An enzyme surface that mixes charged, amide and nonpolar side chains poses a problem of exchange: every polar group that a binder covers gives up water and needs a suitable partner in return. Here that surface belonged to an acyl-CoA thioesterase from a Rhodospirillaceae bacterium, and the binder was a 64-residue miniprotein. All structures and outcomes below were computed, and no affinity measurement backs them.

Target sequence: MSEDAEIDLTDPDSFEFWAVENIRIADTDMGGHINNTAIAGYVESGRVARLRTAMDQRGPGERWVIANVNIDFRAEAHPPGQVRIGTCLLKLGGKSVTLGAGIFKDDRCIATAHSVMVFLQGTDTAPIPDAVRQSLAAGPKV

Starting binder: MLRRAKMRVIVSESSNGYVDVYIYVTKGGKTLFRRINIKKKDLPKLDEKFIAEVAEELLEEIDR

Computed backbone of the complex, before any changes:
Amino acid sequence: MSEDAEIDLTDPDSFEFWAVENIRIADTDMGGHINNTAIAGYVESGRVARLRTAMDQRGPGERWVIANVNIDFRAEAHPPGQVRIGTCLLKLGGKSVTLGAGIFKDDRCIATAHSVMVFLQGTDTAPIPDAVRQSLAAGPKV
Amino acid sequence: MLRRAKMRVIVSESSNGYVDVYIYVTKGGKTLFRRINIKKKDLPKLDEKFIAEVAEELLEEIDR
Repeated sequence: MSEDAEIDLTDPDSFEFWAVENIRIADTDMGGHINNTAIAGYVESGRVARLRTAMDQRGPGERWVIANVNIDFRAEAHPPGQVRIGTCLLKLGGKSVTLGAGIFKDDRCIATAHSVMVFLQGTDTAPIPDAVRQSLAAGPKV
Repeated sequence: MLRRAKMRVIVSESSNGYVDVYIYVTKGGKTLFRRINIKKKDLPKLDEKFIAEVAEELLEEIDR
């Protein structure tokens, strides 16, 4: 089922799920550039929002944790304005998901990322609940 | 100013109840890393902001 073909995360057409963040002064360094810490935060925001579309976390101890994150910081960008955060599901495993991300300012890709997240119940890895799995596989309906 | 760099984080089991968190940064053909050993129960507290702060320290070291 998984299409292992490369997906071009620098291409906005690769993403069906989008979030928008306003660029804040705290997101910039002294030179007026969006800093790497802010970009990592944008990647996280997109991932959290995408995963939340498939979860109603009501039980204690149900969490996603990082197993792997790769971020390529590709170009500098400047305020003012917004960044668009594209997030896509690349792979759905039994206990894990792999997500891709693209961060865009003024239609330019400034960063891309791959994330592997593992599902926990308490402190132990656990299979992704069937309802969550089915929702993730069906894609975001926003 | 162009800020081309790569950050990679790998979490792997170290011993019973512990994990290793490897944080790698590559810039200009140079790679530095830091290994952090933490209790597995603390893994949910690991977030991108913390990781990025460590990565920035490594980037500063590369540029030194």

Each design added mutations to the template, the best binder so far, and was compared with it. The starting template had no reliable placement on the target.

The first design introduced Lys40Pro in the binder's first helix, where the lysine had no assignable contacts. The result was a predicted loss. The binder remained unplaced, so contacts could not explain it, although proline often disturbs a helix.

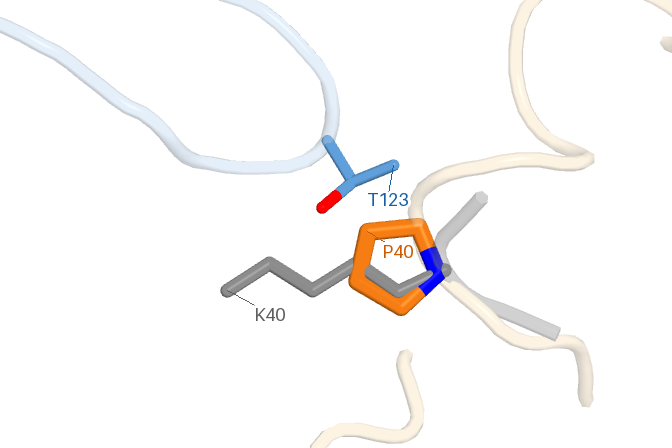
Lys40Pro near target Thr123, with the old side chain gray, the new one orange and target residues blue, as in every close-up. These views use one predicted model apiece and draw its polar contacts as dashes; a bond that most other predictions lack is treated as absent in the text.

Ala52Ile enlarged a residue in the second helix, also without known partners. Predicted binding was essentially unchanged, and the binder still found no definite position.

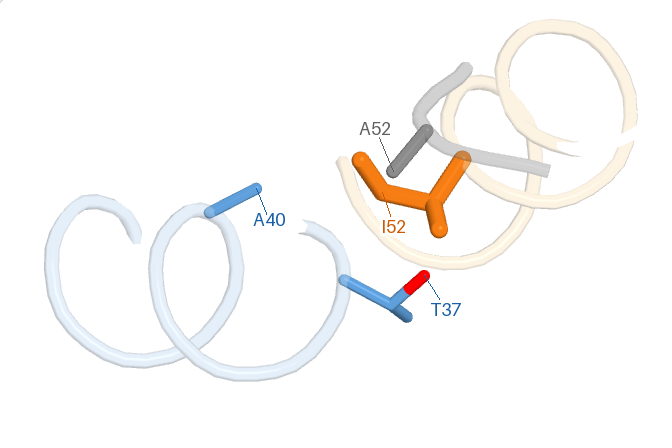
Ala52Ile with target Thr37 and Ala40.

Leu2Met, in the opening loop, came with Arg8Asn in the first strand, and neither old residue had established contacts. This brought a predicted gain and became the template. The binder now had a defined position, with Met2 grazing target Glu76 and Asn8 hydrogen-bonding to target Asn68 and Asn70. Amides both donate and accept hydrogen bonds, which makes Asn8 a plausible cause, but it was not tested alone.

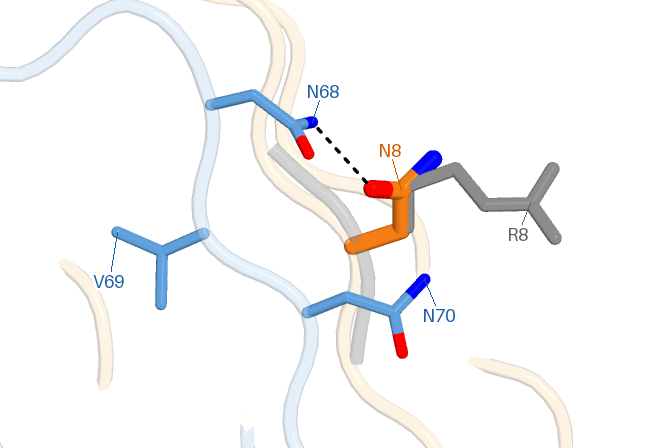
Arg8Asn with target Asn68, Val69 and Asn70.

Ala52Val altered a residue now resting against target Thr37. The prediction hardly moved. Valine reached target Ala40 as well, suggesting room for a larger group but little reward for it.

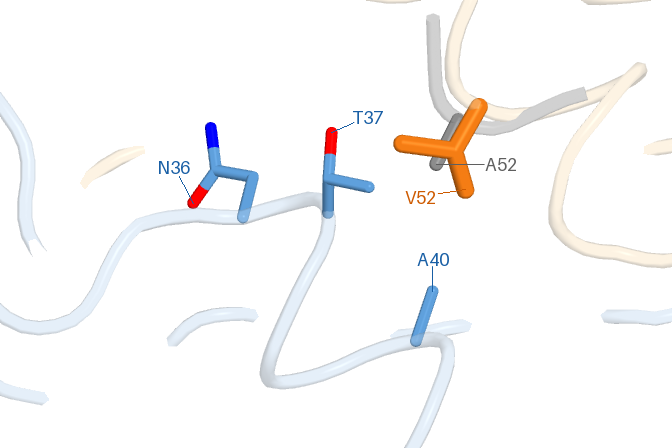
Ala52Val with target Asn36, Thr37 and Ala40.

Next came Lys6Arg with Met7Gln. Lys6 lay against target Asp72, while Met7 packed against target Ile71 and hydrogen-bonded with it backbone to backbone. A predicted loss followed, and the placement became uncertain. Since arginine keeps lysine's charge, the polar glutamine beside an isoleucine is the likelier suspect.

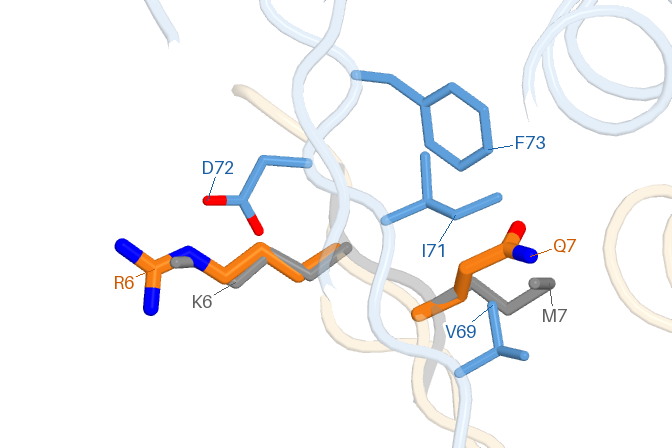
Met7Gln and Lys6Arg, overlaid on the template's pose, with target Val69, Ile71, Asp72 and Phe73.

Arg3Val replaced a loop residue that made no lasting contact. The predicted gain was large, and the mutation was carried forward. Val3 packed against target Asp72 and Arg74, the binder's Met1 formed a backbone hydrogen bond to target Arg74, and its Arg4 paired with the backbone of target Phe73 and touched target Ala75. Valine favors an extended chain and carries no charge to repel the target's arginine, so it probably helped this end lie flat and lengthen the strand pairing.

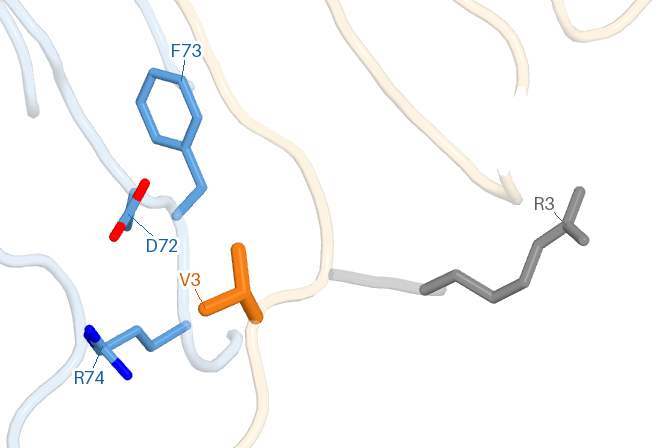
Arg3Val, with the old binder overlaid on the new pose, beside target Asp72, Phe73 and Arg74.

Val3Glu was combined with Ile51Leu, exchanging the valine on target Asp72 and Arg74 and a helix residue that only brushed target Ile66. The pair gave a predicted loss. Leu51 behaved like the isoleucine, but Glu3 held no stable contact, and the new bonds from the binder's Met1 and Arg4 disappeared. With both arginine and glutamate failing to settle there, position 3 seemed to prefer a compact, uncharged residue.

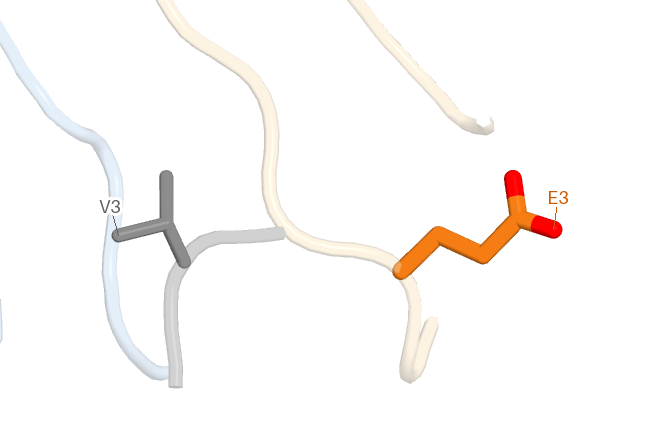
Val3Glu, with the old binder overlaid on the new pose and no target residue near enough to draw.

Arg4Gln changed a residue that paired with the backbone of target Phe73 and lay across target Arg74, Ala75 and Glu76. It proved neutral in the prediction. Gln4 gave up target Ala75 and Glu76 but kept the backbone bond, which apparently mattered more than the side chain's reach.

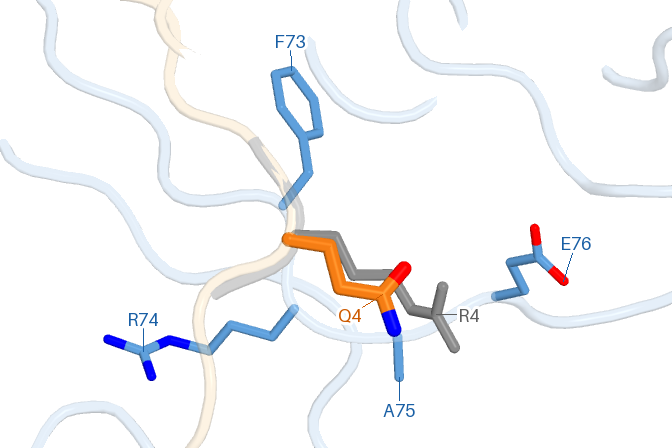
Arg4Gln with target Phe73, Arg74, Ala75 and Glu76.

Met7Arg and Lys41Glu followed. The methionine now packed against target Ile71 and Phe73, whereas the lysine, in the first helix, scarcely reached target Thr123. This design suffered a large predicted loss and had no dependable placement. A charge on those nonpolar residues would be costly, in keeping with the glutamine result, though neither position 7 mutation was isolated.

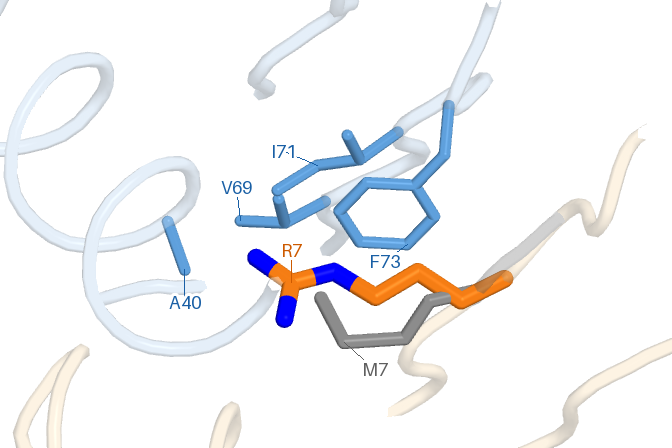
Met7Arg, overlaid on the template's pose, with target Val69, Ile71 and Phe73.

Ala52Asp put an acid where alanine touched target Thr37. The outcome was a predicted loss. Asp52 reached target Thr37 and Ala40, as valine had, but the binder's Glu48 shifted off target Ala40 and Val69 toward Ile66. Since valine was tolerated, the trouble was probably a partly buried charge with no partner.

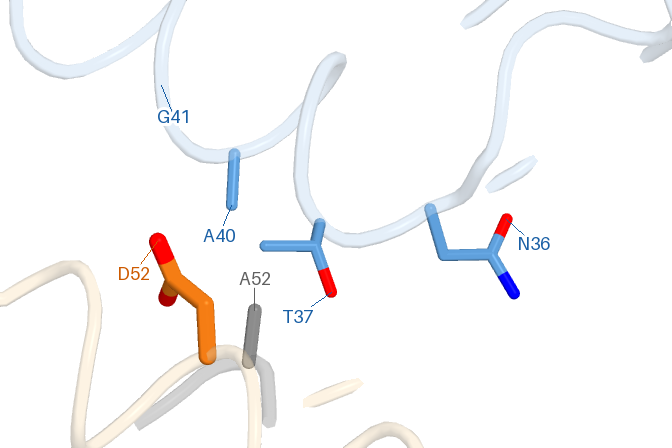
Ala52Asp with target Asn36, Thr37, Ala40 and Gly41.

Another design joined Val3Phe to Glu48Lys. Val3 sat on target Asp72 and Arg74. Glu48, in the second helix, packed against target Ala40, Glu44 and Val69, forming a salt bridge with target Arg47 while lying close to the like charge of target Glu44. A large predicted loss resulted, with no clear placement. Either the bulky ring or the reversed charge could have been responsible.

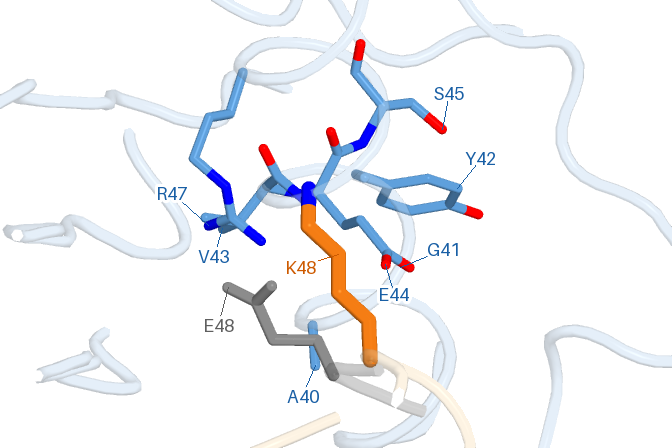
Glu48Lys, overlaid on the template's pose, with target Ala40, Glu44 and Arg47.

Glu48Lys was then paired with Glu53Ser, whose glutamate made only a glancing contact with target Thr37. Again the predicted loss was large and the binder could not be placed. Lys48 was common to both designs, so it was the probable cause, perhaps because it brought a positive charge near target Arg47 and onto nonpolar surface.

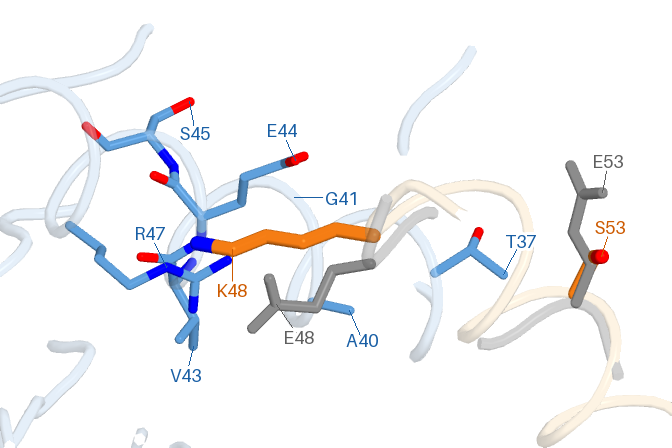
Glu48Lys and Glu53Ser, overlaid on the template's pose, with target Thr37, Ala40, Glu44 and Arg47.

Ile10Val and Leu43Glu changed a strand residue skimming target Ala67 and Asn68 and a first-helix residue lying on target Val65. Predicted binding stayed level. Both replacements kept those contacts, and the glutamate may have been tolerated because its charged tip could remain in water.

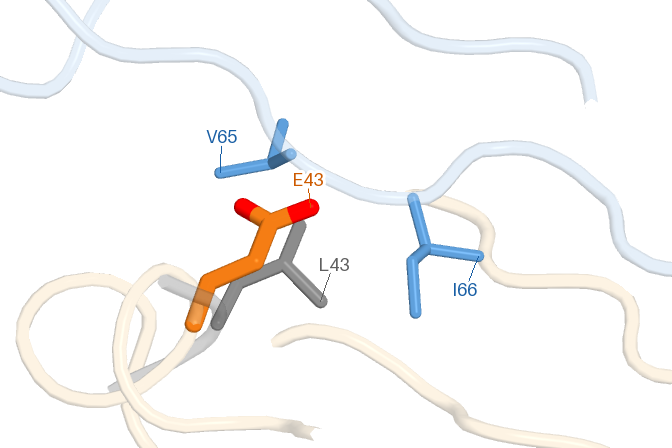
Leu43Glu with target Val65 and Ile66.

Glu48Met removed the charge that lay by target Glu44 and Arg47, over target Ala40 and Val69. It produced a large predicted gain and became the template. Met48 kept the packing and made a backbone hydrogen bond to target Glu44, while the binder's Val9 settled against target Val69. Losing the salt bridge was evidently affordable: a flexible nonpolar chain likely covered this patch without repelling the target's glutamate or burying a charge.

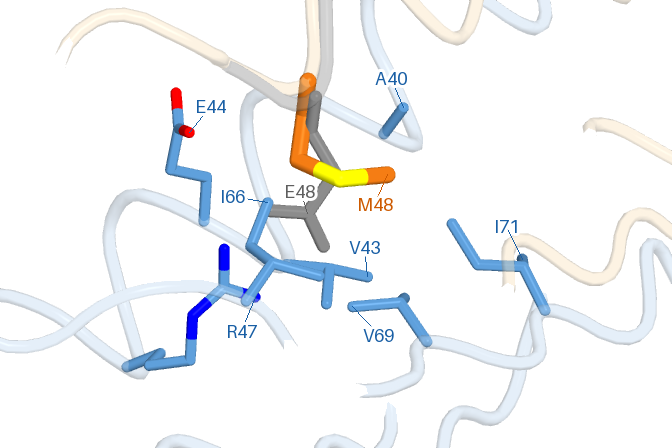
Glu48Met with target Ala40, Glu44, Arg47, Ile66 and Val69.

Val11Ile came with Met48His. Val11 packed against target Ile66 and Ala67 and paired with the latter's backbone, and Met48 covered target Ala40, Glu44 and Val69. Together they caused a large predicted loss. Ile11 kept the valine's contacts. His48 added a hydrogen bond to target Glu44 and touched target Gly41, but both it and the binder's Val9 lost their packing on target Val69. The new bond apparently could not make up for that nonpolar cover.

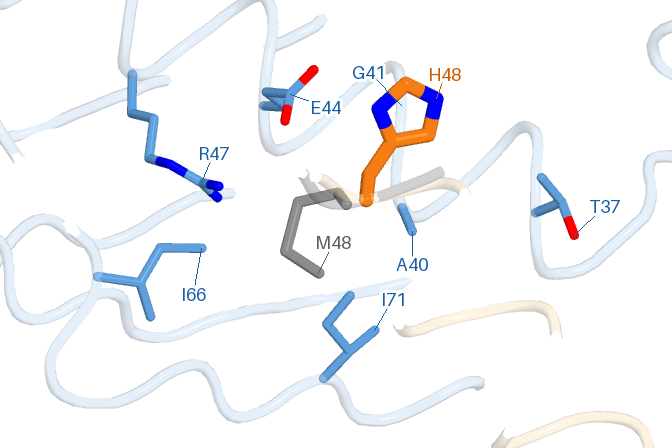
Met48His with target Ala40, Gly41, Glu44 and Arg47.

Asn8Lys and Glu56Leu replaced residues that hydrogen-bonded to target asparagines, Asn8 to Asn68 and Asn70, and Glu56, from the second helix, to Asn36. The predicted loss was large. Lys8 merely leaned on target Asn70, Leu56 found no steady partner, and the binder's Val9 lost its bond to target Asn68 and its packing on target Val69. The vanished hydrogen bonds probably mattered, though the blame could not be divided.

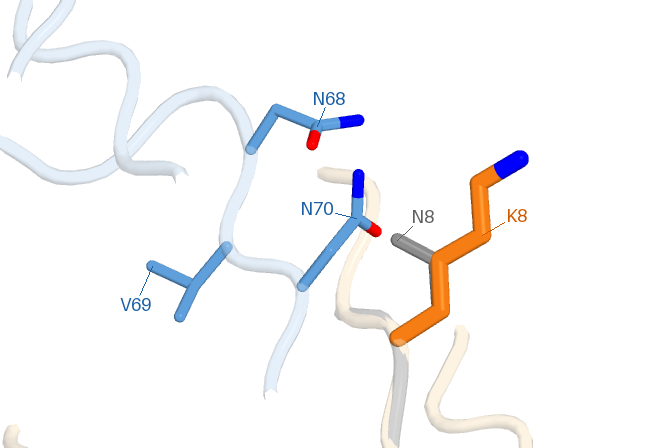
Asn8Lys with target Asn68, Val69 and Asn70.

Val9Thr and Ile10Tyr altered neighbors in the strand. Val9 packed on target Val69 and made backbone bonds to it and to target Asn68, while Ile10 lightly touched target Ala67 and Asn68. There was no appreciable predicted change. Thr9 kept the bonds but not the packing, the binder's Val11 left target Ile66, and Tyr10 lay against target Asn68, so small effects may have cancelled.

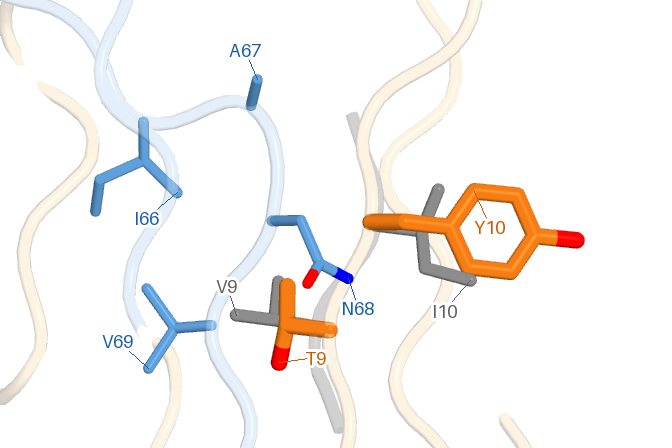
Val9Thr and Ile10Tyr with target Ile66, Ala67, Asn68 and Val69.

Met1Ser and Ile10Thr replaced residues with only faint contacts, the first to target Arg74 and the second to target Ala67 and Asn68. This yielded a predicted gain, and both were kept. Ser1 made a backbone hydrogen bond to target Arg74, and Thr10 hydrogen-bonded to target Asn68, while the binder's Asn8 released that asparagine and its Val11 left target Ile66. Small polar residues may suit these spots, but neither mutation was isolated.

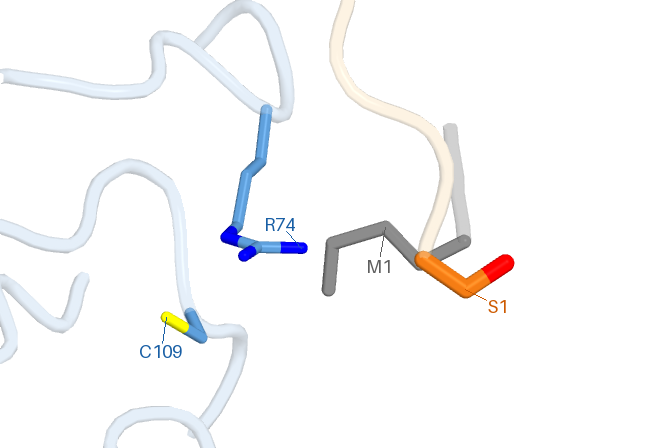
Met1Ser with target Arg74 and Cys109.

That design was the best overall, a large predicted gain over the start with a confidently modelled interface. It carried Met1Ser, Leu2Met, Arg3Val, Arg8Asn, Ile10Thr and Glu48Met.

Final binder: SMVRAKMNVTVSESSNGYVDVYIYVTKGGKTLFRRINIKKKDLPKLDMKFIAEVAEELLEEIDR

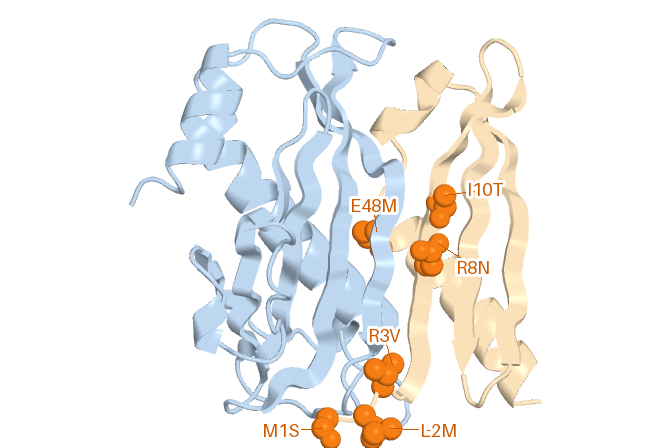
The final complex, with the target pale blue, the binder pale orange and side chains that differ from the start as orange spheres.

For this target, the predictions favored a binder strand paired with the backbone of target Ala67, Val69, Ile71 and Phe73, through binder positions 11, 9, 7, 5 and 4. Its side chains did best when matched to their neighbors: compact, uncharged valine at 3, nonpolar methionine at 7 against target Ile71 and Phe73, and short hydrogen-bonding residues at 8 and 10 facing target Asn70 and Asn68. In the second helix, they favored methionine at 48 over target Ala40 and Val69, a small uncharged residue at 52 by target Thr37, and probably a hydrogen-bonding partner at 56 for target Asn36. Positions 4, 9 and 43 tolerated the substitutions tried. The choices to avoid were charge at 3, 48 or 52 and, on the evidence of paired mutations, polar residues at 7, histidine at 48 and long basic side chains at 8.